The binder, an antibody Fv, covers a largely helical surface of a PTS EIIB type-3 domain-containing protein from Bacillota, where charged side chains surround hydrophobic patches and a short loop. All structures and binding effects here are computational predictions, with no experimental measurement behind them.

Target sequence: MKEVLLLCNAGMSSSMIAKKITELLQKKGEDINVTSTTAMANESLFDEKHYDLLLISPQVRMLFNDIKKIADQNNSNIAQVTFDAYAPTPIALEKLSKIILENI

Starting binder: VH: QVQLQESGPGLVKPSQTLSLSCTVSGGSITADFTTWSWIRQYPGKGLEWIGYIDYDGDTIYNPSLKSRITISQHTSENQFSLKLNSVTVADTAVYYCAREQLDVARSSVDVIWGQGTMVTVSS VL: QSVLTQPPSASGSPGQSVTISCTGTSSDVGGYWVVSWYQHHPGKAPKLIISENSKRQSGVPDRFSGSKSGNTASLTVSGLQAEDEAEYYCSSRIDDATLVFGGGTKLTVL

Predicted structure:
Amino acid sequence: MKEVLLLCNAGMSSSMIAKKITELLQKKGEDINVTSTTAMANESLFDEKHYDLLLISPQVRMLFNDIKKIADQNNSNIAQVTFDAYAPTPIALEKLSKIILENI
Amino acid sequence: QVQLQESGPGLVKPSQTLSLSCTVSGGSITADFTTWSWIRQYPGKGLEWIGYIDYDGDTIYNPSLKSRITISQHTSENQFSLKLNSVTVADTAVYYCAREQLDVARSSVDVIWGQGTMVTVSS
Amino acid sequence: QSVLTQPPSASGSPGQSVTISCTGTSSDVGGYWVVSWYQHHPGKAPKLIISENSKRQSGVPDRFSGSKSGNTASLTVSGLQAEDEAEYYCSSRIDDATLVFGGGTKLTVL
């Protein structure tokens, strides 16, 4: 199973998005799990486990370059999520699934 | 094949609650990866998104209206509803319901709107 | 009032091209944000015609095209036909709870 970490800020529906995108990926036959956490530009992102892909939510887009350095050091891919892919709606979830599959 | 039809009173008095229903035919209100939305169009103005309820029963509301909105599913009638509390003349609009659905097997999204229903708020 | 600015009207003769603008800011149209376009014939349901700035929806003629430059999105209708007479709205999702629309443009075919 591949692991994806969605990095977000406090007060967003990130856990709802992570749950629904995991369901969509499983229904597409992909063995991918998506979880979410608050974005931090430090090594603690990998303290608990390895992630095959980091997703940067639009709200924390300014952290992309700093987090990319950490992802590179941990052999993890990284992708930026646009706002039209960052909602728990069918259109957004389909776009997010494409971003995940193209970058994982 | 799926059709949506709005229904409800055409005239509501200020301070009352506006109640609308959207009847779904040719499909199920409980279909996976589906959102059921309400949108309105002001006279001579653009569209305003009100909110939605999804297949899991999760709701997201427009923050500017959130304190006055309730969107609910009514599975036995294959309907979903909008309640808007404490209406004023500013709530006069054409109200649309809409479905957004992902067909997972085909990787395609389909968006269908109803024809709309006019609601006037007036003494 | 709407967050996105559209001209209230536009017009053209059959066979010509008309471009409808949708102007916002770097917080709703520019950069990472994406714009959708809806066509609304009076008495009918609104129809999504363009998503992701330029992606035509299924069944939409290729004479409809969308683009974005800076904080302005554009819908271009080329080879104008009588059935293109409608109201056109742009929209952008600016967060997980907020979808904003333009004020709409009434396109008249002369």

Numbering is sequential along each chain. H: and L: mark the binder's heavy and light chains, and unprefixed residues belong to the target. Each candidate is compared with the parent sequence, the best design so far.

## Candidate 1

L:Trp33 in CDR-L1 rests against Arg61 and Phe83. What does L:W33Y do?

Result: The substitution is predicted to be tolerated, and the parent sequence stays. Tyrosine keeps Phe83 but loses Arg61, suggesting that the latter contact adds little.

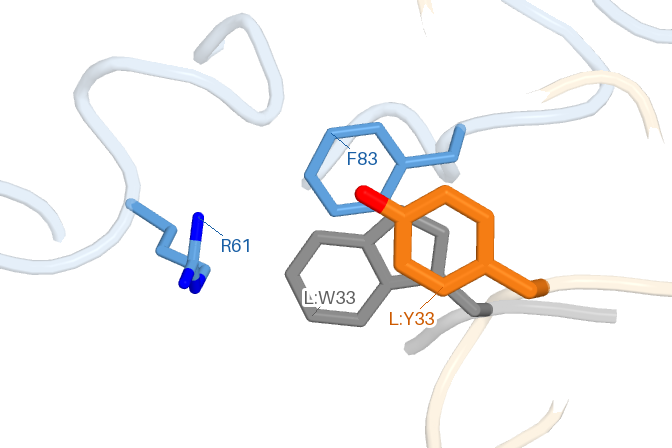
L:W33Y beside Arg61 and Phe83, with the old side chain gray, the new one orange and target residues blue. Here and below, any dashes link polar atoms that lie close in one sampled model; a bond that most other predictions lack is treated as absent in the text.

## Candidate 2

H:Tyr52 in CDR-H2 lies against Thr89 in the target's loop. How does H:Y52V fare?

Result: This candidate is expected to be a weaker binder and is dropped. Valine, probably too short, makes no consistent contact with the target. H:Asp56 gains a salt bridge to Lys19, while L:Tyr32 and L:Trp33 lose Arg61.

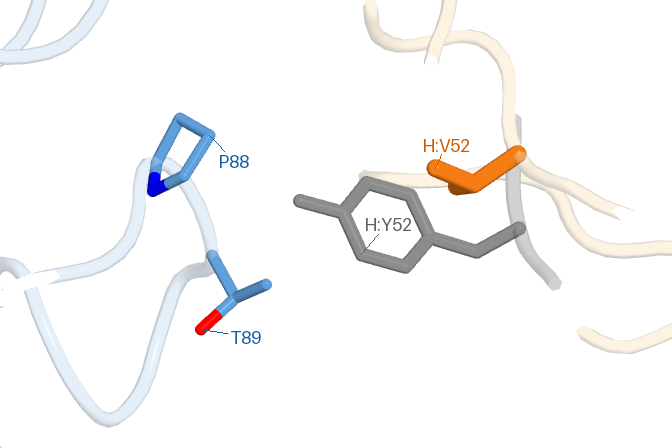
H:Y52V with Pro88 and Thr89.

## Candidate 3

H:Ser107 in CDR-H3 hydrogen-bonds to Lys28. What follows from H:S107R?

Result: The change is predicted to be damaging and is not kept. The hydrogen bond gives way to a positive charge beside Lys28, so repulsion is a likely cause.

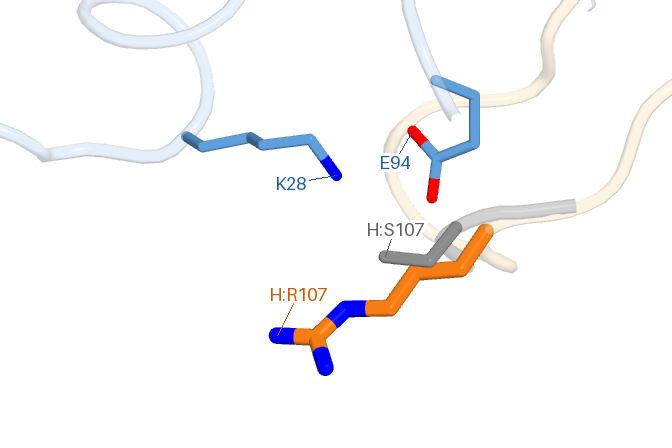
H:S107R with Lys28 and Glu94.

## Candidate 4

What happens when L:W33F replaces the tryptophan touching Arg61 and Phe83?

Result: Predicted binding is essentially unchanged, as is the parent sequence. Like tyrosine, phenylalanine retains only Phe83, so a single aromatic ring seems sufficient.

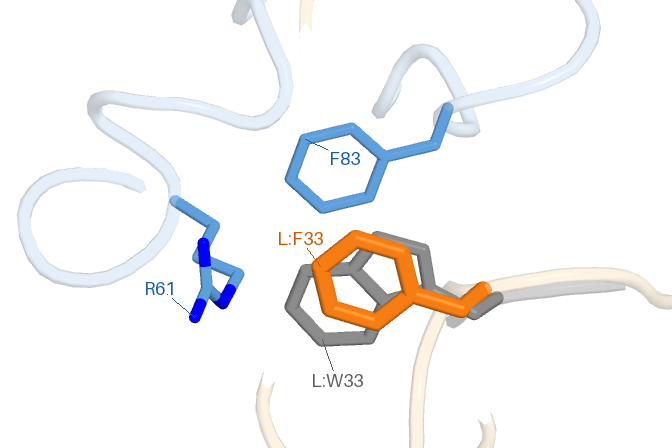
L:W33F with Arg61 and Phe83.

## Candidate 5

H:Asp56 in CDR-H2 forms a salt bridge with Lys20 but sits near the negative Glu23. What is the effect of H:D56E?

Result: It is predicted to be tolerated, without displacing the parent sequence. Glutamate reaches Lys19 as well as Lys20, yet remains close to Glu23. That lingering repulsion may limit the value of the added bridge.

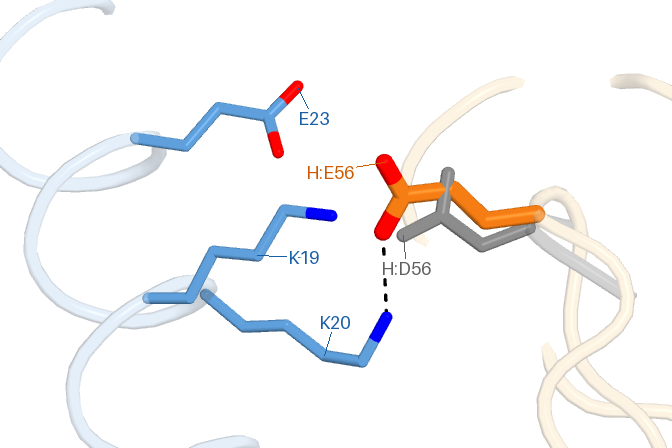
H:D56E with Lys19, Lys20 and Glu23.

## Candidate 6

H:Tyr55 in CDR-H2 grazes Lys20 and Glu23. Does H:Y55F make a difference?

Result: The candidate is expected to bind about as well as the parent sequence, which stays. Phenylalanine just brushes Glu23, and the hydroxyl appears dispensable.

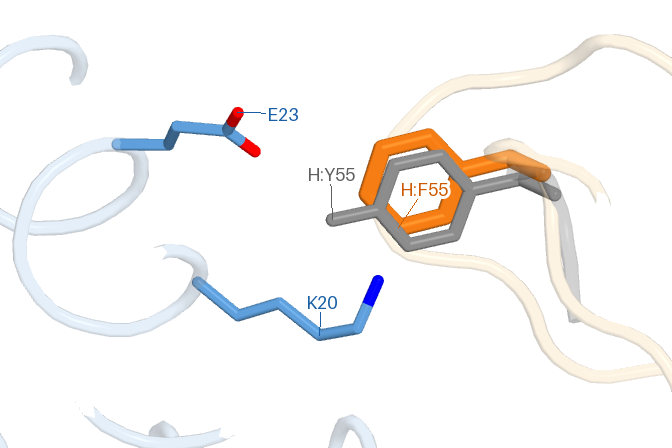
H:Y55F with Lys20 and Glu23.

## Candidate 7

H:Phe33 in CDR-H1 sits against Glu23 and Leu24. How does the binder respond to H:F33A?

Result: It is predicted to bind far more weakly, and the change is discarded. The complex cannot be modelled reliably, so new contacts are unknown. The ring probably provides an anchor on this helix that a methyl group cannot replace.

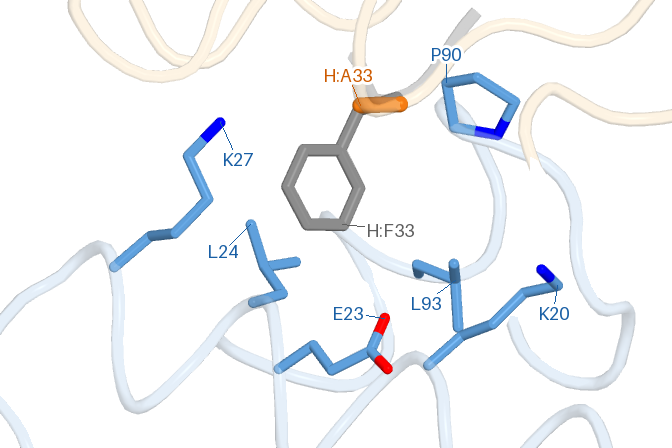
H:F33A with Lys20, Glu23, Leu24, Lys27, Pro90 and Leu93.

## Candidate 8

L:Lys55 in CDR-L2 lies near another positive residue, Lys98. What comes of L:K55R?

Result: The swap is predicted to be neutral and is not adopted. Arginine leaves the same charge beside Lys98, which plausibly explains the lack of change.

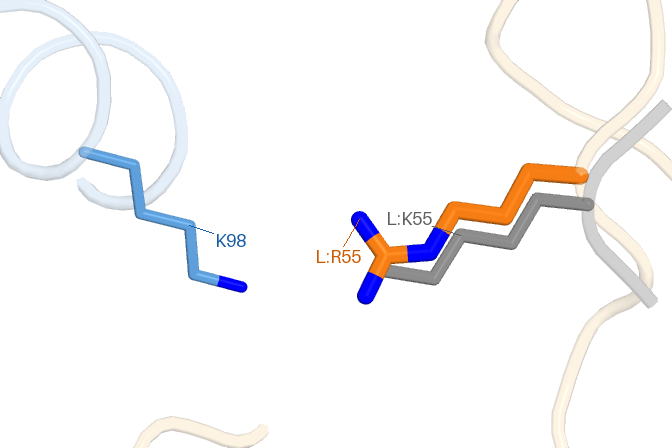
L:K55R with Lys98.

## Candidate 9

In CDR-H3, H:Glu100 touches Pro90 and Ile91 and hydrogen-bonds to Thr89 and the Ile91 backbone, while H:Gln101 skims Pro90. What does H:E100D/Q101T do?

Result: The pair is predicted to be tolerated, and the parent sequence stands. Both new residues only graze Pro90. H:Ser107 switches from Lys28 to Glu94, H:Val109 gains Pro90, H:Asp56 reaches Lys19, and the light chain loses Arg61. These shifts may offset one another, so the glutamate's hydrogen bonds do not look indispensable.

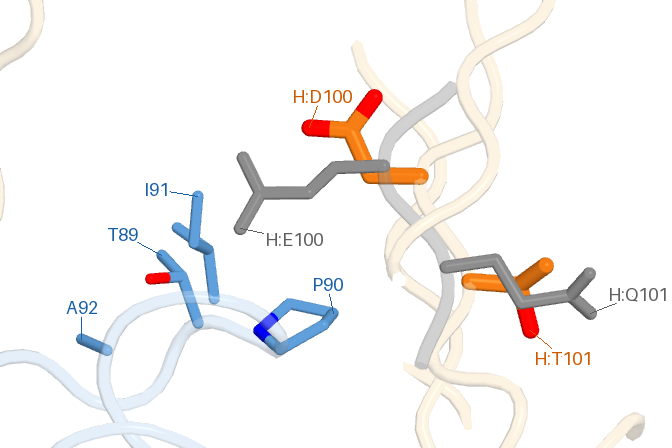
H:E100D/Q101T with Thr89, Pro90, Ile91 and Ala92.

## Candidate 10

H:Ser107 hydrogen-bonds to Lys28, and L:Val34 in CDR-L1 meets Asp84. How does H:S107K/L:V34W compare?

Result: A weaker binder is expected, so neither substitution is kept. The lysine lies against Glu94, with no bond to Lys28, and the tryptophan spans Asp84 and Ile91. The light chain again loses Arg61. The result echoes H:S107R, but the bulky tryptophan could also be responsible.

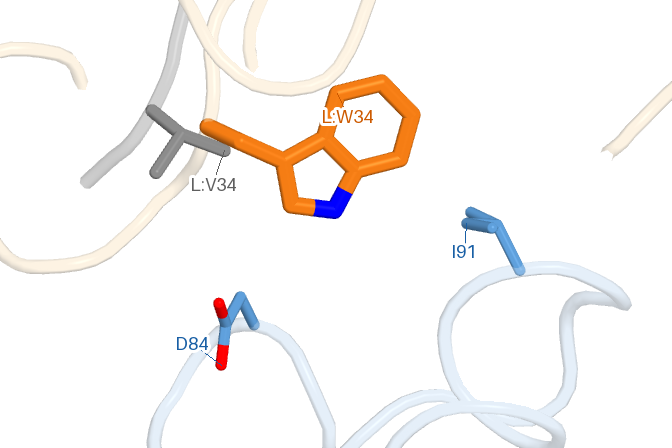
L:V34W with Asp84 and Ile91, the old binder laid onto the new pose.

## Candidate 11

H:Tyr55 lightly touches Lys20 and Glu23, and L:Arg93 in CDR-L3 leans on Ala87. What is the outcome of H:Y55M/L:R93K?

Result: This candidate is predicted to bind more weakly and is set aside. Methionine has no lasting target contact, and lysine only skims Phe83, Ala87 and Thr89. Looser packing at either site could explain the loss.

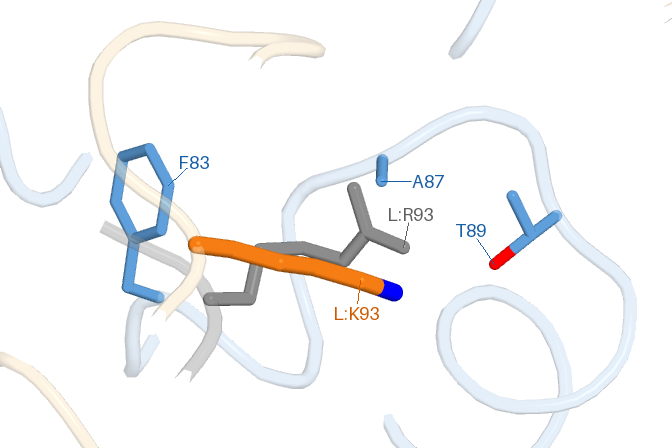
L:R93K with Phe83, Ala87 and Thr89.

## Candidate 12

H:Leu102 in CDR-H3 nestles among Leu24, Pro90 and Glu94. What does L102F on the heavy chain bring?

Result: H:L102F is predicted to be severely damaging and is rejected. No trustworthy binding arrangement emerges. The space between these residues probably suits a branched leucine but cannot take a larger, rigid ring.

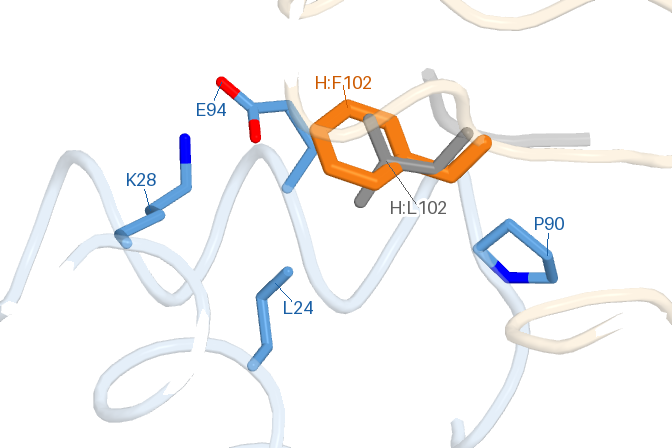
H:L102F with Leu24, Lys28, Pro90 and Glu94.

## Candidate 13

H:Asp56 pairs with Lys20 close to Glu23, and H:Val111 in CDR-H3 grazes Ile91. How does H:D56Q/V111Y fare?

Result: It is expected to be a stronger binder and becomes the parent sequence. Glutamine hydrogen-bonds to both Lys20 and Glu23, while tyrosine still only grazes Ile91. A neutral amide can serve both charges without the repulsion that aspartate and glutamate face. That is a plausible explanation, though neither substitution is tested alone.

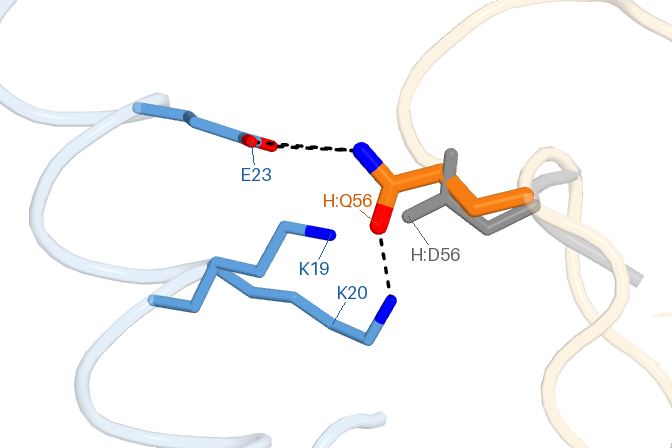
H:D56Q with Lys19, Lys20 and Glu23.

## Candidate 14

H:Thr34 in CDR-H1 makes glancing contact with Pro90. What does H:T34S change?

Result: The substitution is predicted to be tolerated but is not carried forward. Serine touches Pro90 just as lightly, so the missing methyl group seems unimportant.

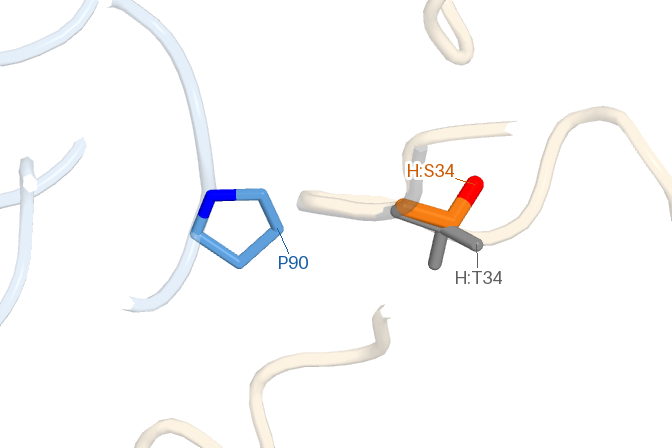
H:T34S with Pro90.

## Candidate 15

H:Tyr52 still lies against Thr89. What is the effect of H:Y52F?

Result: The change is predicted to be advantageous and joins the parent sequence. Phenylalanine keeps the Thr89 contact, and H:Ile60 now meets Pro88. Taken with the valine result, this suggests that the ring supplies useful reach, while removing the hydroxyl lets CDR-H2 settle against the loop.

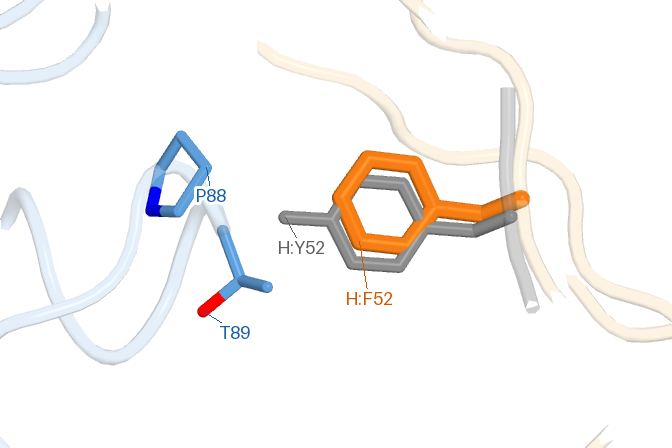
H:Y52F with Pro88 and Thr89.

## Candidate 16

H:Glu100 contacts Pro90 and Ile91 and hydrogen-bonds to the latter's backbone, while H:Val109 in CDR-H3 also touches Ile91. What follows from H:E100R/V109I?

Result: The candidate is expected to be a much weaker binder and is dropped. Arginine loses the hydrogen bond and only brushes Pro90, whereas isoleucine covers Pro90 and Ile91. Since the aspartate variant lost that bond without a predicted penalty, arginine's charge or bulk is a likelier cause. Crowding by isoleucine cannot be excluded.

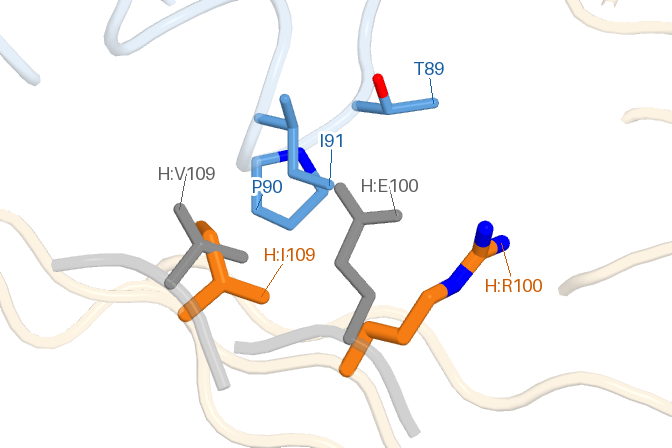
H:E100R/V109I with Thr89, Pro90 and Ile91.

## Candidate 17

L:Tyr32 in CDR-L1 rests on Arg61 and Phe83. How does the binder respond to L:Y32D?

Result: It is predicted to bind more tightly, and this becomes the parent sequence. Aspartate only skims Arg61, Phe83 and Asp84, but L:Arg93 gains a hydrogen bond to the Phe83 backbone, and L:Glu52 no longer lies near the like-charged Asp84. The gain may be indirect, although both shifts also occur in candidate 16, so the contacts do not fully explain it.

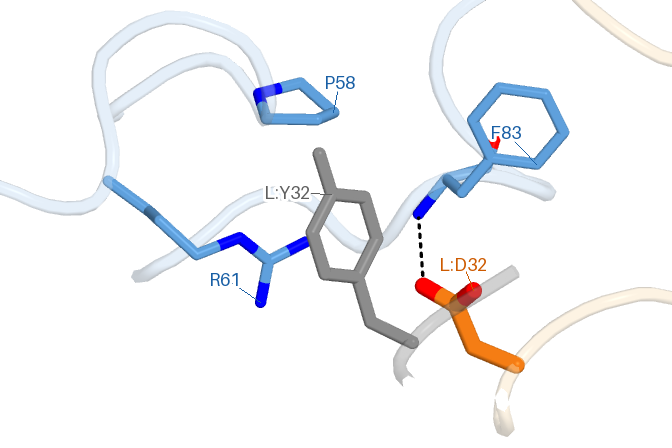
L:Y32D with Pro58, Arg61 and Phe83.

## The best design

The best design overall carries H:Y52F/D56Q/V111Y and L:Y32D. It is predicted to bind far more tightly than the starting binder, with a confidently modelled interface.

Final binder: VH: QVQLQESGPGLVKPSQTLSLSCTVSGGSITADFTTWSWIRQYPGKGLEWIGFIDYQGDTIYNPSLKSRITISQHTSENQFSLKLNSVTVADTAVYYCAREQLDVARSSVDYIWGQGTMVTVSS VL: QSVLTQPPSASGSPGQSVTISCTGTSSDVGGDWVVSWYQHHPGKAPKLIISENSKRQSGVPDRFSGSKSGNTASLTVSGLQAEDEAEYYCSSRIDDATLVFGGGTKLTVL

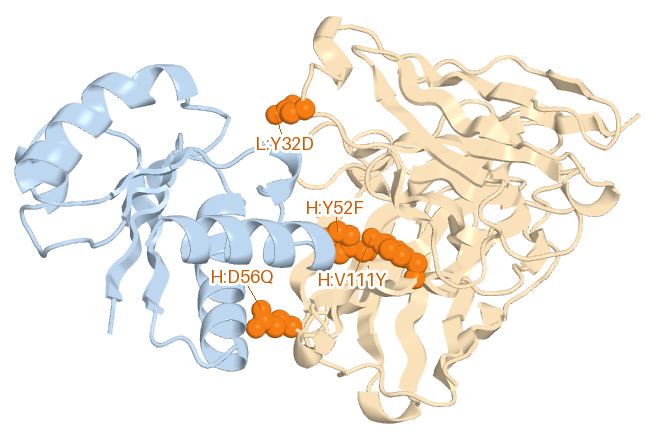
The whole final complex, with the target pale blue, the binder pale orange and side chains that differ from the start as orange spheres.

## What this target wants

The predictions favor well-fitted hydrophobic side chains around Leu24 and the Pro88–Ile91 stretch. The clearest preferences are a large ring at H:33, leucine over phenylalanine at H:102, and phenylalanine over tyrosine or valine at H:52. H:Ile60, H:Val104 and H:Val109 extend this packing.

Around that core, the favored design meets lysines with acids: H:Asp32 with Lys27, H:Asp54 and H:Asp58 with Lys20, and L:Glu52 with Lys95, although these pairings are untested. Between Lys20 and Glu23, neutral glutamine appears to suit H:56, with the caveat that it arrives alongside H:V111Y. The design also keeps an acid at H:100, serine at H:107, now bonded to Glu94, and L:Arg93 bonded to the backbone of Phe83 and Asp84. Aspartate is preferred to tyrosine at L:32, while L:33 accepts each aromatic tried.

The predictions argue against alanine at H:33, valine at H:52, a ring at H:102 and positive charge at H:107. Less certainly, because it is only tried in combination, they also disfavor arginine at H:100.